# Substitutions in a nanobody designed against a DNA ligase BRCT domain

The target was the BRCT domain of DNA ligase from Acinetobacter baylyi: PTRQPLNGESWVVTGTLETMGRDEATQRLQALGARVSGSVSSKTKCVVAGEKAGSKLDKAEKLQIRVMNEQEFLAFLAQYSA

The starting nanobody, numbered sequentially rather than by an antibody scheme, was: QVQLVESGGGSVQAGGSLRLSCAASGSTSRINYMGWFRQAPGKEREGVAALNVMSGLTYYADSVKGRFTVSLDNAKNTVYLQMNSLKPEDTALYYCAATDRYSTDRLSEKNYKYWGQGTQVTVSA

The two are predicted to dock like this:
């Protein structure tokens, strides 16, 4: 597929992931071209929410930002494997 | 602001197959899940199958696992329900639904914001 499929997109990773650390999740998103931010805004494309995601998940829901859990995130990443 | 139009319903004998389609139009960029619900006469509407639009991960009611497959064509904003090995108890009005909300229960109708008008599926013994 494309080399930078998430170029120009802002993503947030929050909460505790079971299969990888937040640093690894950040690195995988950055390898696809995304910018990983510490805060959720109206410009955020998607939030990856692990366990105990807290206020960032609440804000994503309030702003109607797309959210996926870890299982959905792993399936999302699998679309770009190679 | 999102319009959903179902098609593909009809009558079929038990054991048969049908494929339902649902075309989405309008402001679809924030849709998180799309799915299918059904309502038999005199019963509450129940979730059948759903998928996460970005990841493609799917969710099924126990009653349809192994028989129904939900899929999405992102280029056409169209979700499909392939129904195999149909049984008389699958007879219902089938609705396409979509939501921009996140939820841990992807088959609960309360989480879905946009609905089609429904397409009838009738399975005869």

All structures and effects on binding were computational predictions based on the modelled interface, and none was measured.

(1) Together, p.Tyr33Phe and p.Asp100Asn were predicted to diminish binding relative to the starting nanobody, which remained the working design. In CDR1, Tyr33 had rested against target Glu72 and hydrogen-bonded to it, whereas phenylalanine, lacking the hydroxyl, only grazed it. Asn100 in CDR3 gained a hydrogen bond to target Gln64, but binder Arg30 lost its bond to that residue's backbone. The losses may have outweighed the gain.

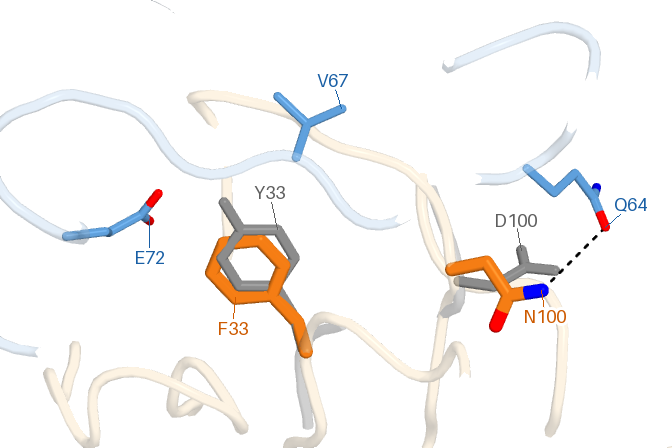
Substitutions p.Tyr33Phe and p.Asp100Asn near target Gln64, Val67 and Glu72, with old side chains gray, new ones orange and target residues blue. Here and below, any dashes link polar atoms that lie close in one sampled model; the text follows the consensus of the predictions, so the two can differ.

(2) The pair p.Asn32Ser and p.Asn52Ile was predicted to diminish binding sharply. Binder Asn32 had hydrogen-bonded to the backbone of target Val67, and Asn52 in CDR2 had lain against target Glu72. The design could not be placed reliably, so its contacts were unknown. Serine may have been too short, or isoleucine a poor neighbour for a carboxylate.

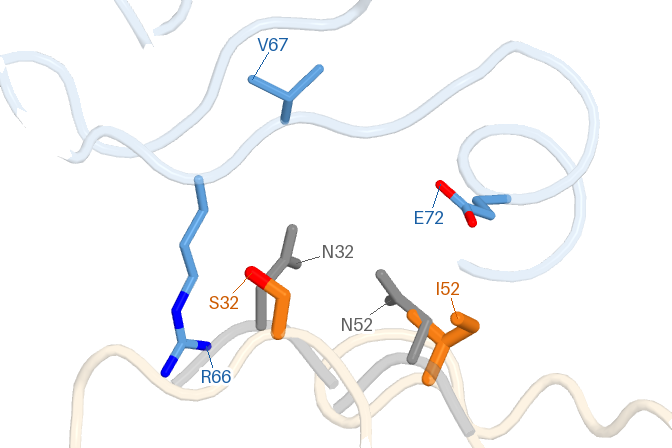
Substitutions p.Asn32Ser and p.Asn52Ile with target Arg66, Val67 and Glu72.

(3) With p.Ser55Arg and p.Tyr102Asp, predicted binding was greatly diminished. Binder Ser55 had nestled against target Glu72, Ala75 and Phe76, and binder Tyr102 against target Val67 and Met68. No dependable complex emerged. Arginine could have crowded the first site, while aspartate would have put a charge beside the nonpolar residues of the second.

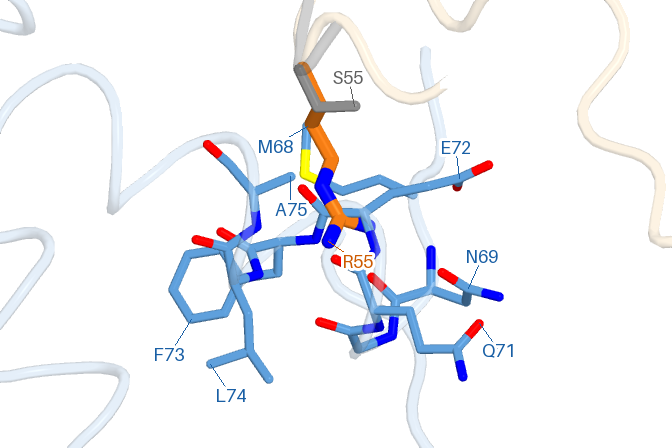
Substitution p.Ser55Arg laid onto the earlier design's pose, with target Met68 through Ala75.

(4) Combining p.Tyr33Asn with p.Gly56Leu was predicted to boost binding, and this became the working design. Binder Asn33 gave up the tyrosine's hydrogen bond and packing with target Glu72, while Leu56 only brushed target Gln79, where glycine had made no lasting contact. These contacts did not explain the improvement.

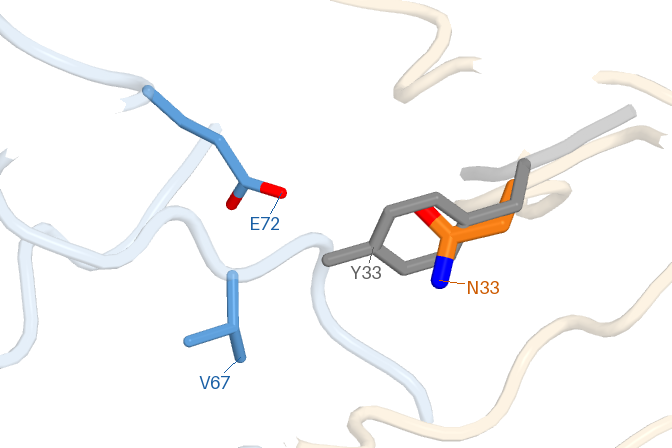
Substitution p.Tyr33Asn beside target Val67 and Glu72.

(5) A design carrying p.Arg30Lys and p.Met54Leu was predicted to diminish binding. Binder Arg30 had leaned on target Gln64, whereas lysine only skimmed Leu63, Gln64 and Arg66. Binder Met54 had sat against target Trp11, Lys45, Cys46, Arg66 and Phe76. The shorter, branched leucine met Cys46, Arg66 and Met68 and kept the backbone hydrogen bond to target Gln79. Either change could have loosened the fit, and their effects were not separated.

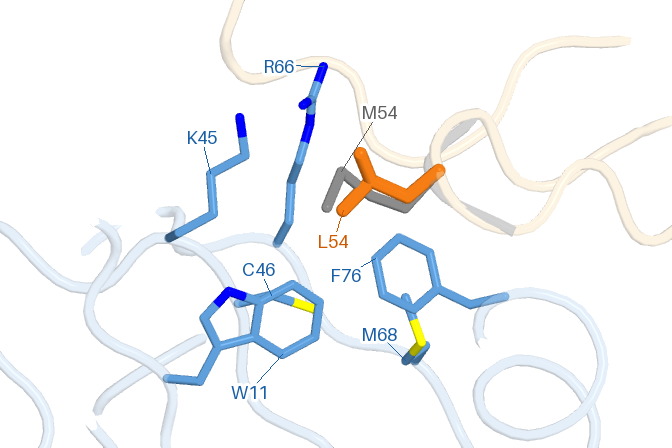
Substitution p.Met54Leu among target Trp11, Lys45, Cys46, Arg66, Met68 and Phe76.

(6) When p.Arg30Lys was paired with p.Tyr59Val, predicted binding diminished steeply. In the working design, Arg30 had contacted target Gln64 and Tyr59 had hydrogen-bonded to target Glu72. The new complex was too uncertain to interpret, although a valine side chain could not have supplied that bond.

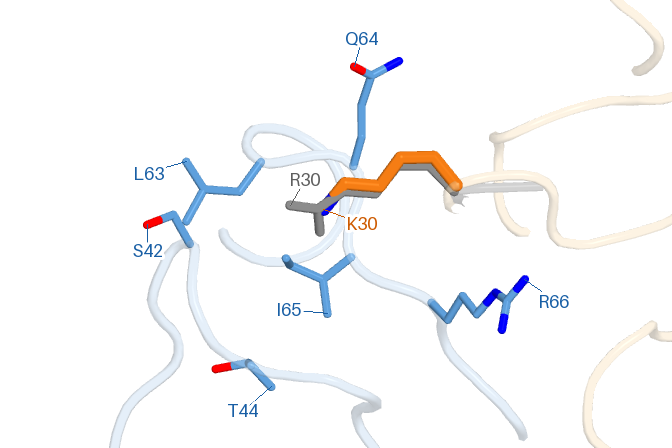
Substitution p.Arg30Lys with target Ser42, Thr44 and Leu63 through Arg66.

(7) Substitutions p.Met54Tyr and p.Tyr102Leu were predicted to diminish binding severely. Binder Met54 had occupied the largely nonpolar patch around target Trp11, Cys46 and Phe76, and binder Tyr102 had covered target Leu57 and Val67. No trustworthy arrangement was found. A rigid ring may not have fitted where flexible methionine did, and leucine may have been too small to replace Tyr102.

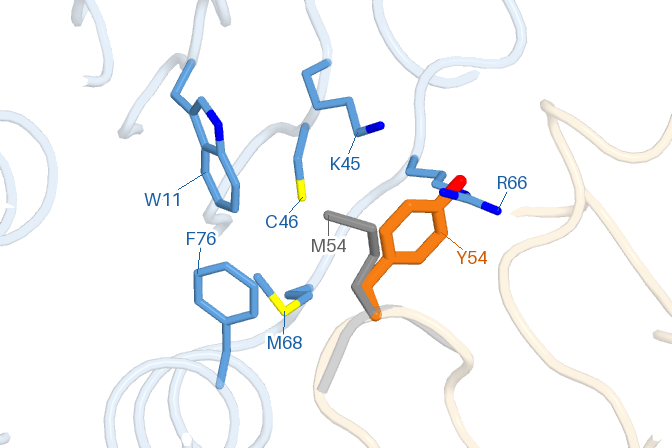
Substitution p.Met54Tyr laid onto the earlier design's pose, near target Trp11, Cys46, Met68 and Phe76.

(8) Introducing p.Ile31Leu and p.Tyr102Trp was predicted to diminish binding. Binder Leu31 preserved the hydrogen bond to target Arg66, as expected for a bond made by the main chain. Binder Trp102 stayed against target Val67 and gained a hydrogen bond to Glu72, but lost contact with target Leu57. The new bond may not have repaid the lost nonpolar packing.

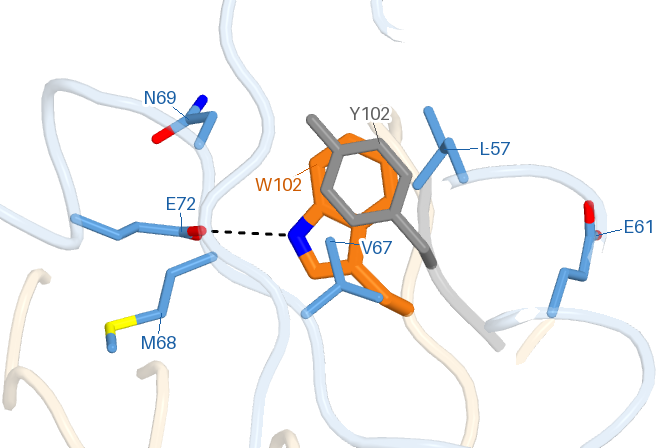
Substitution p.Tyr102Trp near target Leu57, Val67, Met68 and Glu72.

(9) For p.Tyr59Phe with p.Asp100Gly, the prediction was strongly diminished binding. Hydrogen bonds from binder Tyr59 to target Glu72 and from binder Asp100 to target Gln64 both disappeared, and neither replacement held a stable contact. Binder Tyr102 gained packing against target Asn69, apparently too little to compensate. Glycine may also have made CDR3 more flexible.

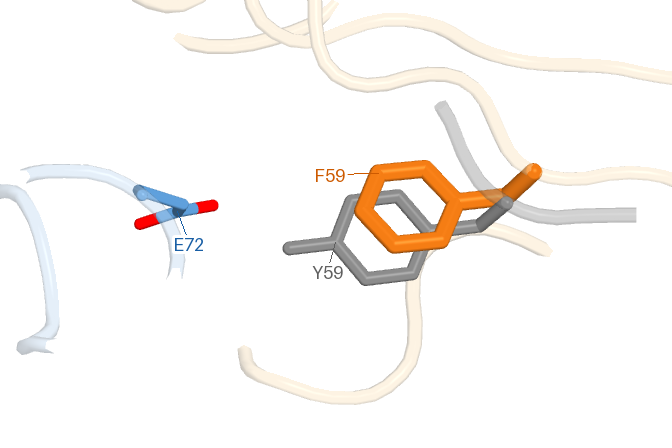
Substitution p.Tyr59Phe beside target Glu72.

(10) The combination of p.Arg30Tyr and p.Tyr59Glu was predicted to diminish binding greatly. Binder Tyr30 made only glancing contact with target Gln64 and Arg66, and Glu59 lost the hydrogen bond to target Glu72. Binder Asn52 and Ser55 also came away from target Glu72 and Phe76, respectively. Repulsion between the two glutamates may have unsettled CDR2.

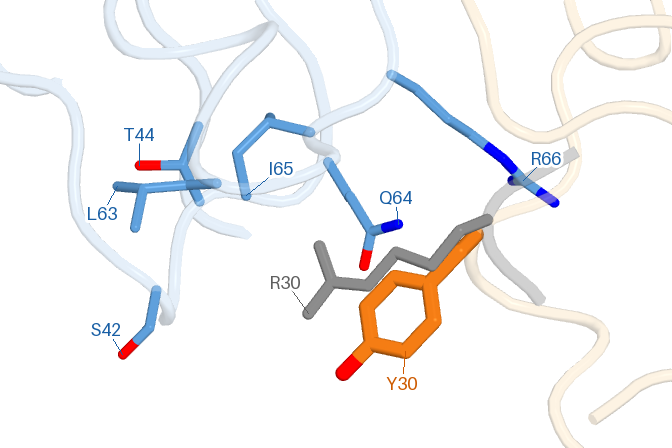
Substitution p.Arg30Tyr with target Ser42, Thr44 and Leu63 through Arg66.

(11) Pairing p.Leu57Phe with p.Tyr59Val sharply diminished predicted binding. Binder Phe57 lay on target Gln71, Glu72 and Ala75 as leucine had, but Val59 lost the hydrogen bond to Glu72. That loss seemed the likelier cause, and new packing of binder Ser55 on target Met68 and binder Arg106 on target Glu72 did not rescue the design.

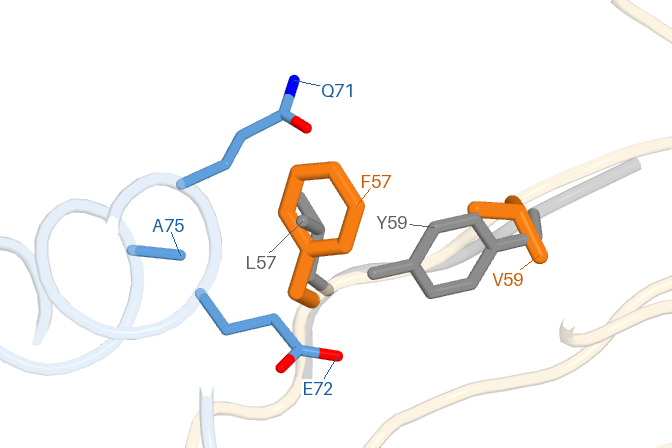
Substitutions p.Leu57Phe and p.Tyr59Val with target Gln71, Glu72 and Ala75.

(12) Jointly, p.Val53Arg, p.Ser55Phe and p.Arg106Lys were predicted to diminish binding by a wide margin. Binder Arg53 lost valine's faint contact with target Arg66, while Phe55 kept serine's packing partners but not its backbone hydrogen bond to target Gln79. Binder Lys106 retained the salt bridge to target Glu72. The nanobody shifted, possibly to accommodate the ring, and its Asn52, Tyr102 and Thr104 formed new interactions with target Glu72, Arg66 and Leu57, respectively. However, the hydrogen bonds tying binder Ser29, Ile31 and Asn32 to target Arg66 and Val67 were lost, probably at greater cost.

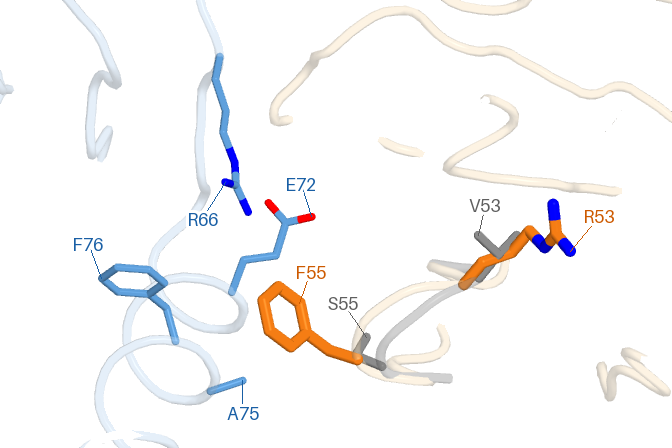
Substitutions p.Ser55Phe and p.Val53Arg, with the old binder laid onto the new pose, near target Arg66, Glu72, Ala75 and Phe76.

(13) Substitutions p.Leu57Phe and p.Asp100Leu were predicted to boost binding, and both entered the working design. Binder Phe57 met the same helical residues as leucine, target Gln71, Glu72 and Ala75, perhaps covering them more fully with its flat ring. Binder Leu100 exchanged a hydrogen bond to target Gln64 for a light touch. Neither substitution could be credited alone, but the result pointed further to p.Tyr59Val as the liability in design 11.

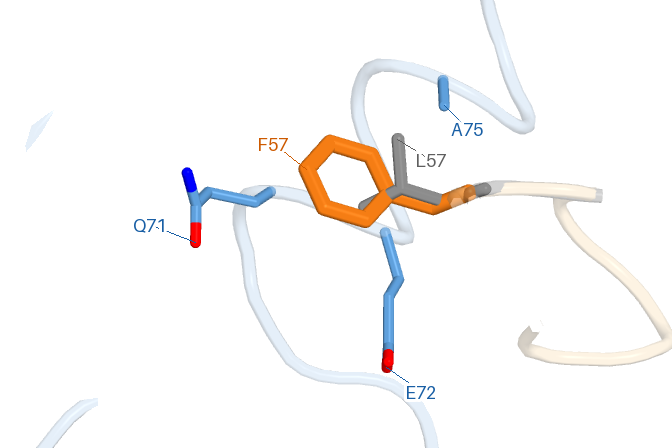
Substitution p.Leu57Phe beside target Gln71, Glu72 and Ala75.

(14) With p.Val53Trp, p.Leu56Asn and p.Tyr59Phe, binding was predicted to diminish. Despite its size, binder Trp53 only grazed target Arg66, as valine had. Binder Asn56 gained a hydrogen bond to target Gln79, while binder Ser55 lost its backbone bond to the same residue. Binder Phe59 rested against target Glu72 but could not hydrogen-bond to it, again suggesting that the tyrosine hydroxyl mattered.

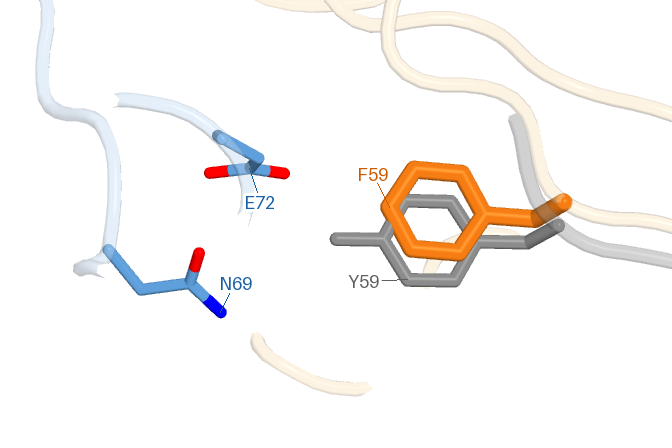
Substitution p.Tyr59Phe with target Asn69 and Glu72.

(15) A design combining p.Asn52Arg, p.Met54Asn and p.Phe57Lys was predicted to diminish binding severely. Binder Asn52 and Phe57 had both contacted the helix bearing target Glu72, and Met54 had covered the patch around target Trp11, Met68 and Phe76. The new contacts could not be modelled with confidence. Replacing nonpolar side chains with polar and charged ones plausibly undermined the packing of CDR2.

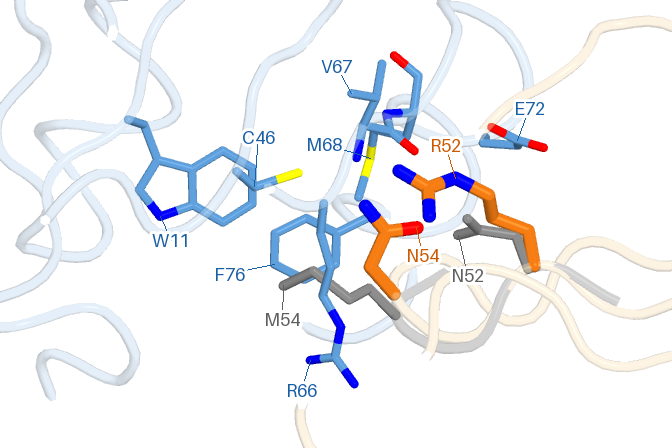
Substitutions p.Met54Asn and p.Asn52Arg laid onto the earlier design's pose, near target Trp11, Met68, Glu72 and Phe76.

(16) Together, p.Phe57Leu, p.Thr104Gly and p.Arg106Ser greatly diminished predicted binding. Binder Leu57 kept the ring's packing partners, and position 104 had no persistent target contact before or after. Binder Ser106, short and uncharged, lost the salt bridge to target Glu72. This was the most evident explanation, although the smaller residue 57 or a looser CDR3 could have contributed.

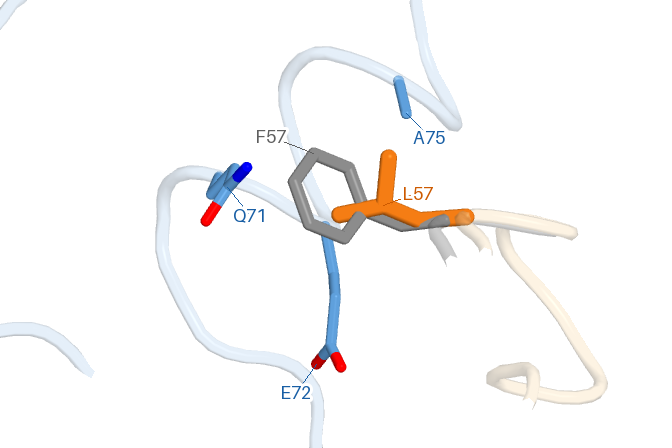
Substitution p.Phe57Leu beside target Gln71, Glu72 and Ala75.

(17) Introducing p.Asn32Arg, p.Leu56Gly and p.Phe57Tyr was predicted to diminish binding steeply. Binder Asn32 had bonded to the backbone of target Val67, Leu56 had brushed target Gln79, and Phe57 had lain on target Gln71, Glu72 and Ala75. As in design 2, which also replaced Asn32, no reliable placement was obtained. This suggested a need for the asparagine without isolating its effect.

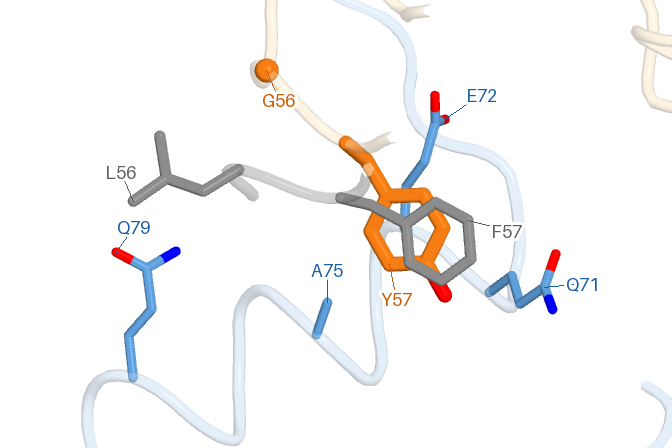
Substitutions p.Phe57Tyr and p.Leu56Gly with target Gln71, Glu72, Ala75 and Gln79.

(18) The combination of p.Asn33Tyr, p.Met54Leu and p.Ser103Pro was predicted to boost binding and was carried forward. Restored binder Tyr33 regained its hydrogen bond and packing with target Glu72. Binder Leu54 lost target Trp11 and Lys45 but kept Cys46, Arg66, Met68, Phe76 and the backbone bond to Gln79. Binder Pro103 made no lasting contact, though it may have stiffened CDR3. Elsewhere, binder Asn32 and Leu100 settled against target Arg66 and Gln64, respectively. Because designs 4 and 5 had favored removing Tyr33 and disfavored Leu54 in other combinations, no single substitution could take the credit.

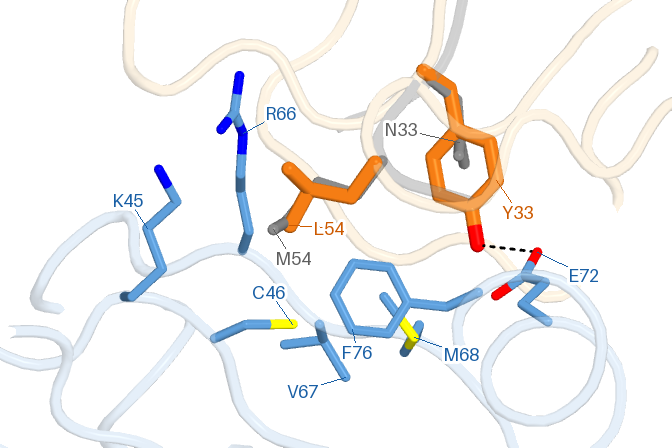
Substitutions p.Met54Leu and p.Asn33Tyr near target Cys46, Arg66, Met68, Glu72 and Phe76.

Design 18 was the best overall and was predicted to bind far better than the starting nanobody, with a confidently modelled interface. It differed from the start by p.Met54Leu, p.Gly56Leu, p.Leu57Phe, p.Asp100Leu and p.Ser103Pro.

Its sequence was: QVQLVESGGGSVQAGGSLRLSCAASGSTSRINYMGWFRQAPGKEREGVAALNVLSLFTYYADSVKGRFTVSLDNAKNTVYLQMNSLKPEDTALYYCAATLRYPTDRLSEKNYKYWGQGTQVTVSA

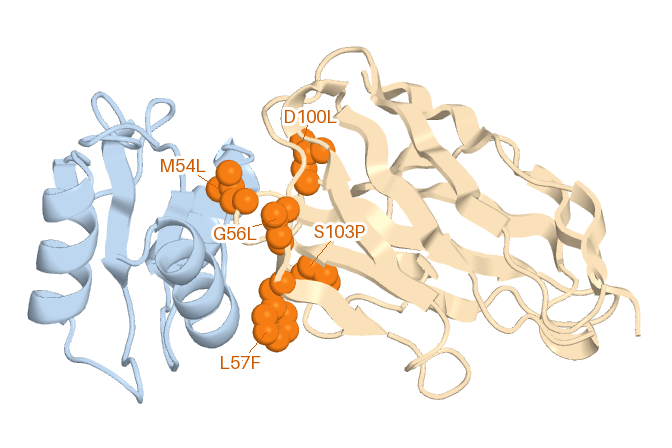
The whole final complex, with the target pale blue, the binder pale orange and side chains that differ from the start as orange spheres.

Because substitutions always came in groups, the preferences at single positions remained inferences. The predictions favored surrounding target Glu72 with hydrogen-bond donors and positive charge, supplied by binder Tyr59, Arg106 and, less essentially, Tyr33. They also favored keeping CDR1 hydrogen-bonded to the target, through the backbone of binder Ser29 and Ile31 to target Arg66, through Asn32 to the backbone of target Val67, and through Arg30 to the backbone of target Ser42, Leu63 and Gln64.

For packing, the favored binders had leucine or methionine at 54 against target Cys46, Met68 and Phe76, a small serine at 55, and phenylalanine at 57 on the helix at target Gln71 to Ala75. They retained Asn52 beside target Glu72 and Tyr102 over target Leu57 and Val67, and accommodated leucines at the peripheral positions 56 and 100. The predictions disfavored designs that replaced binder Arg30, Asn32, Tyr59 or Tyr102, removed the charge at 106, enlarged residue 55, or put an aromatic or polar side chain at 54.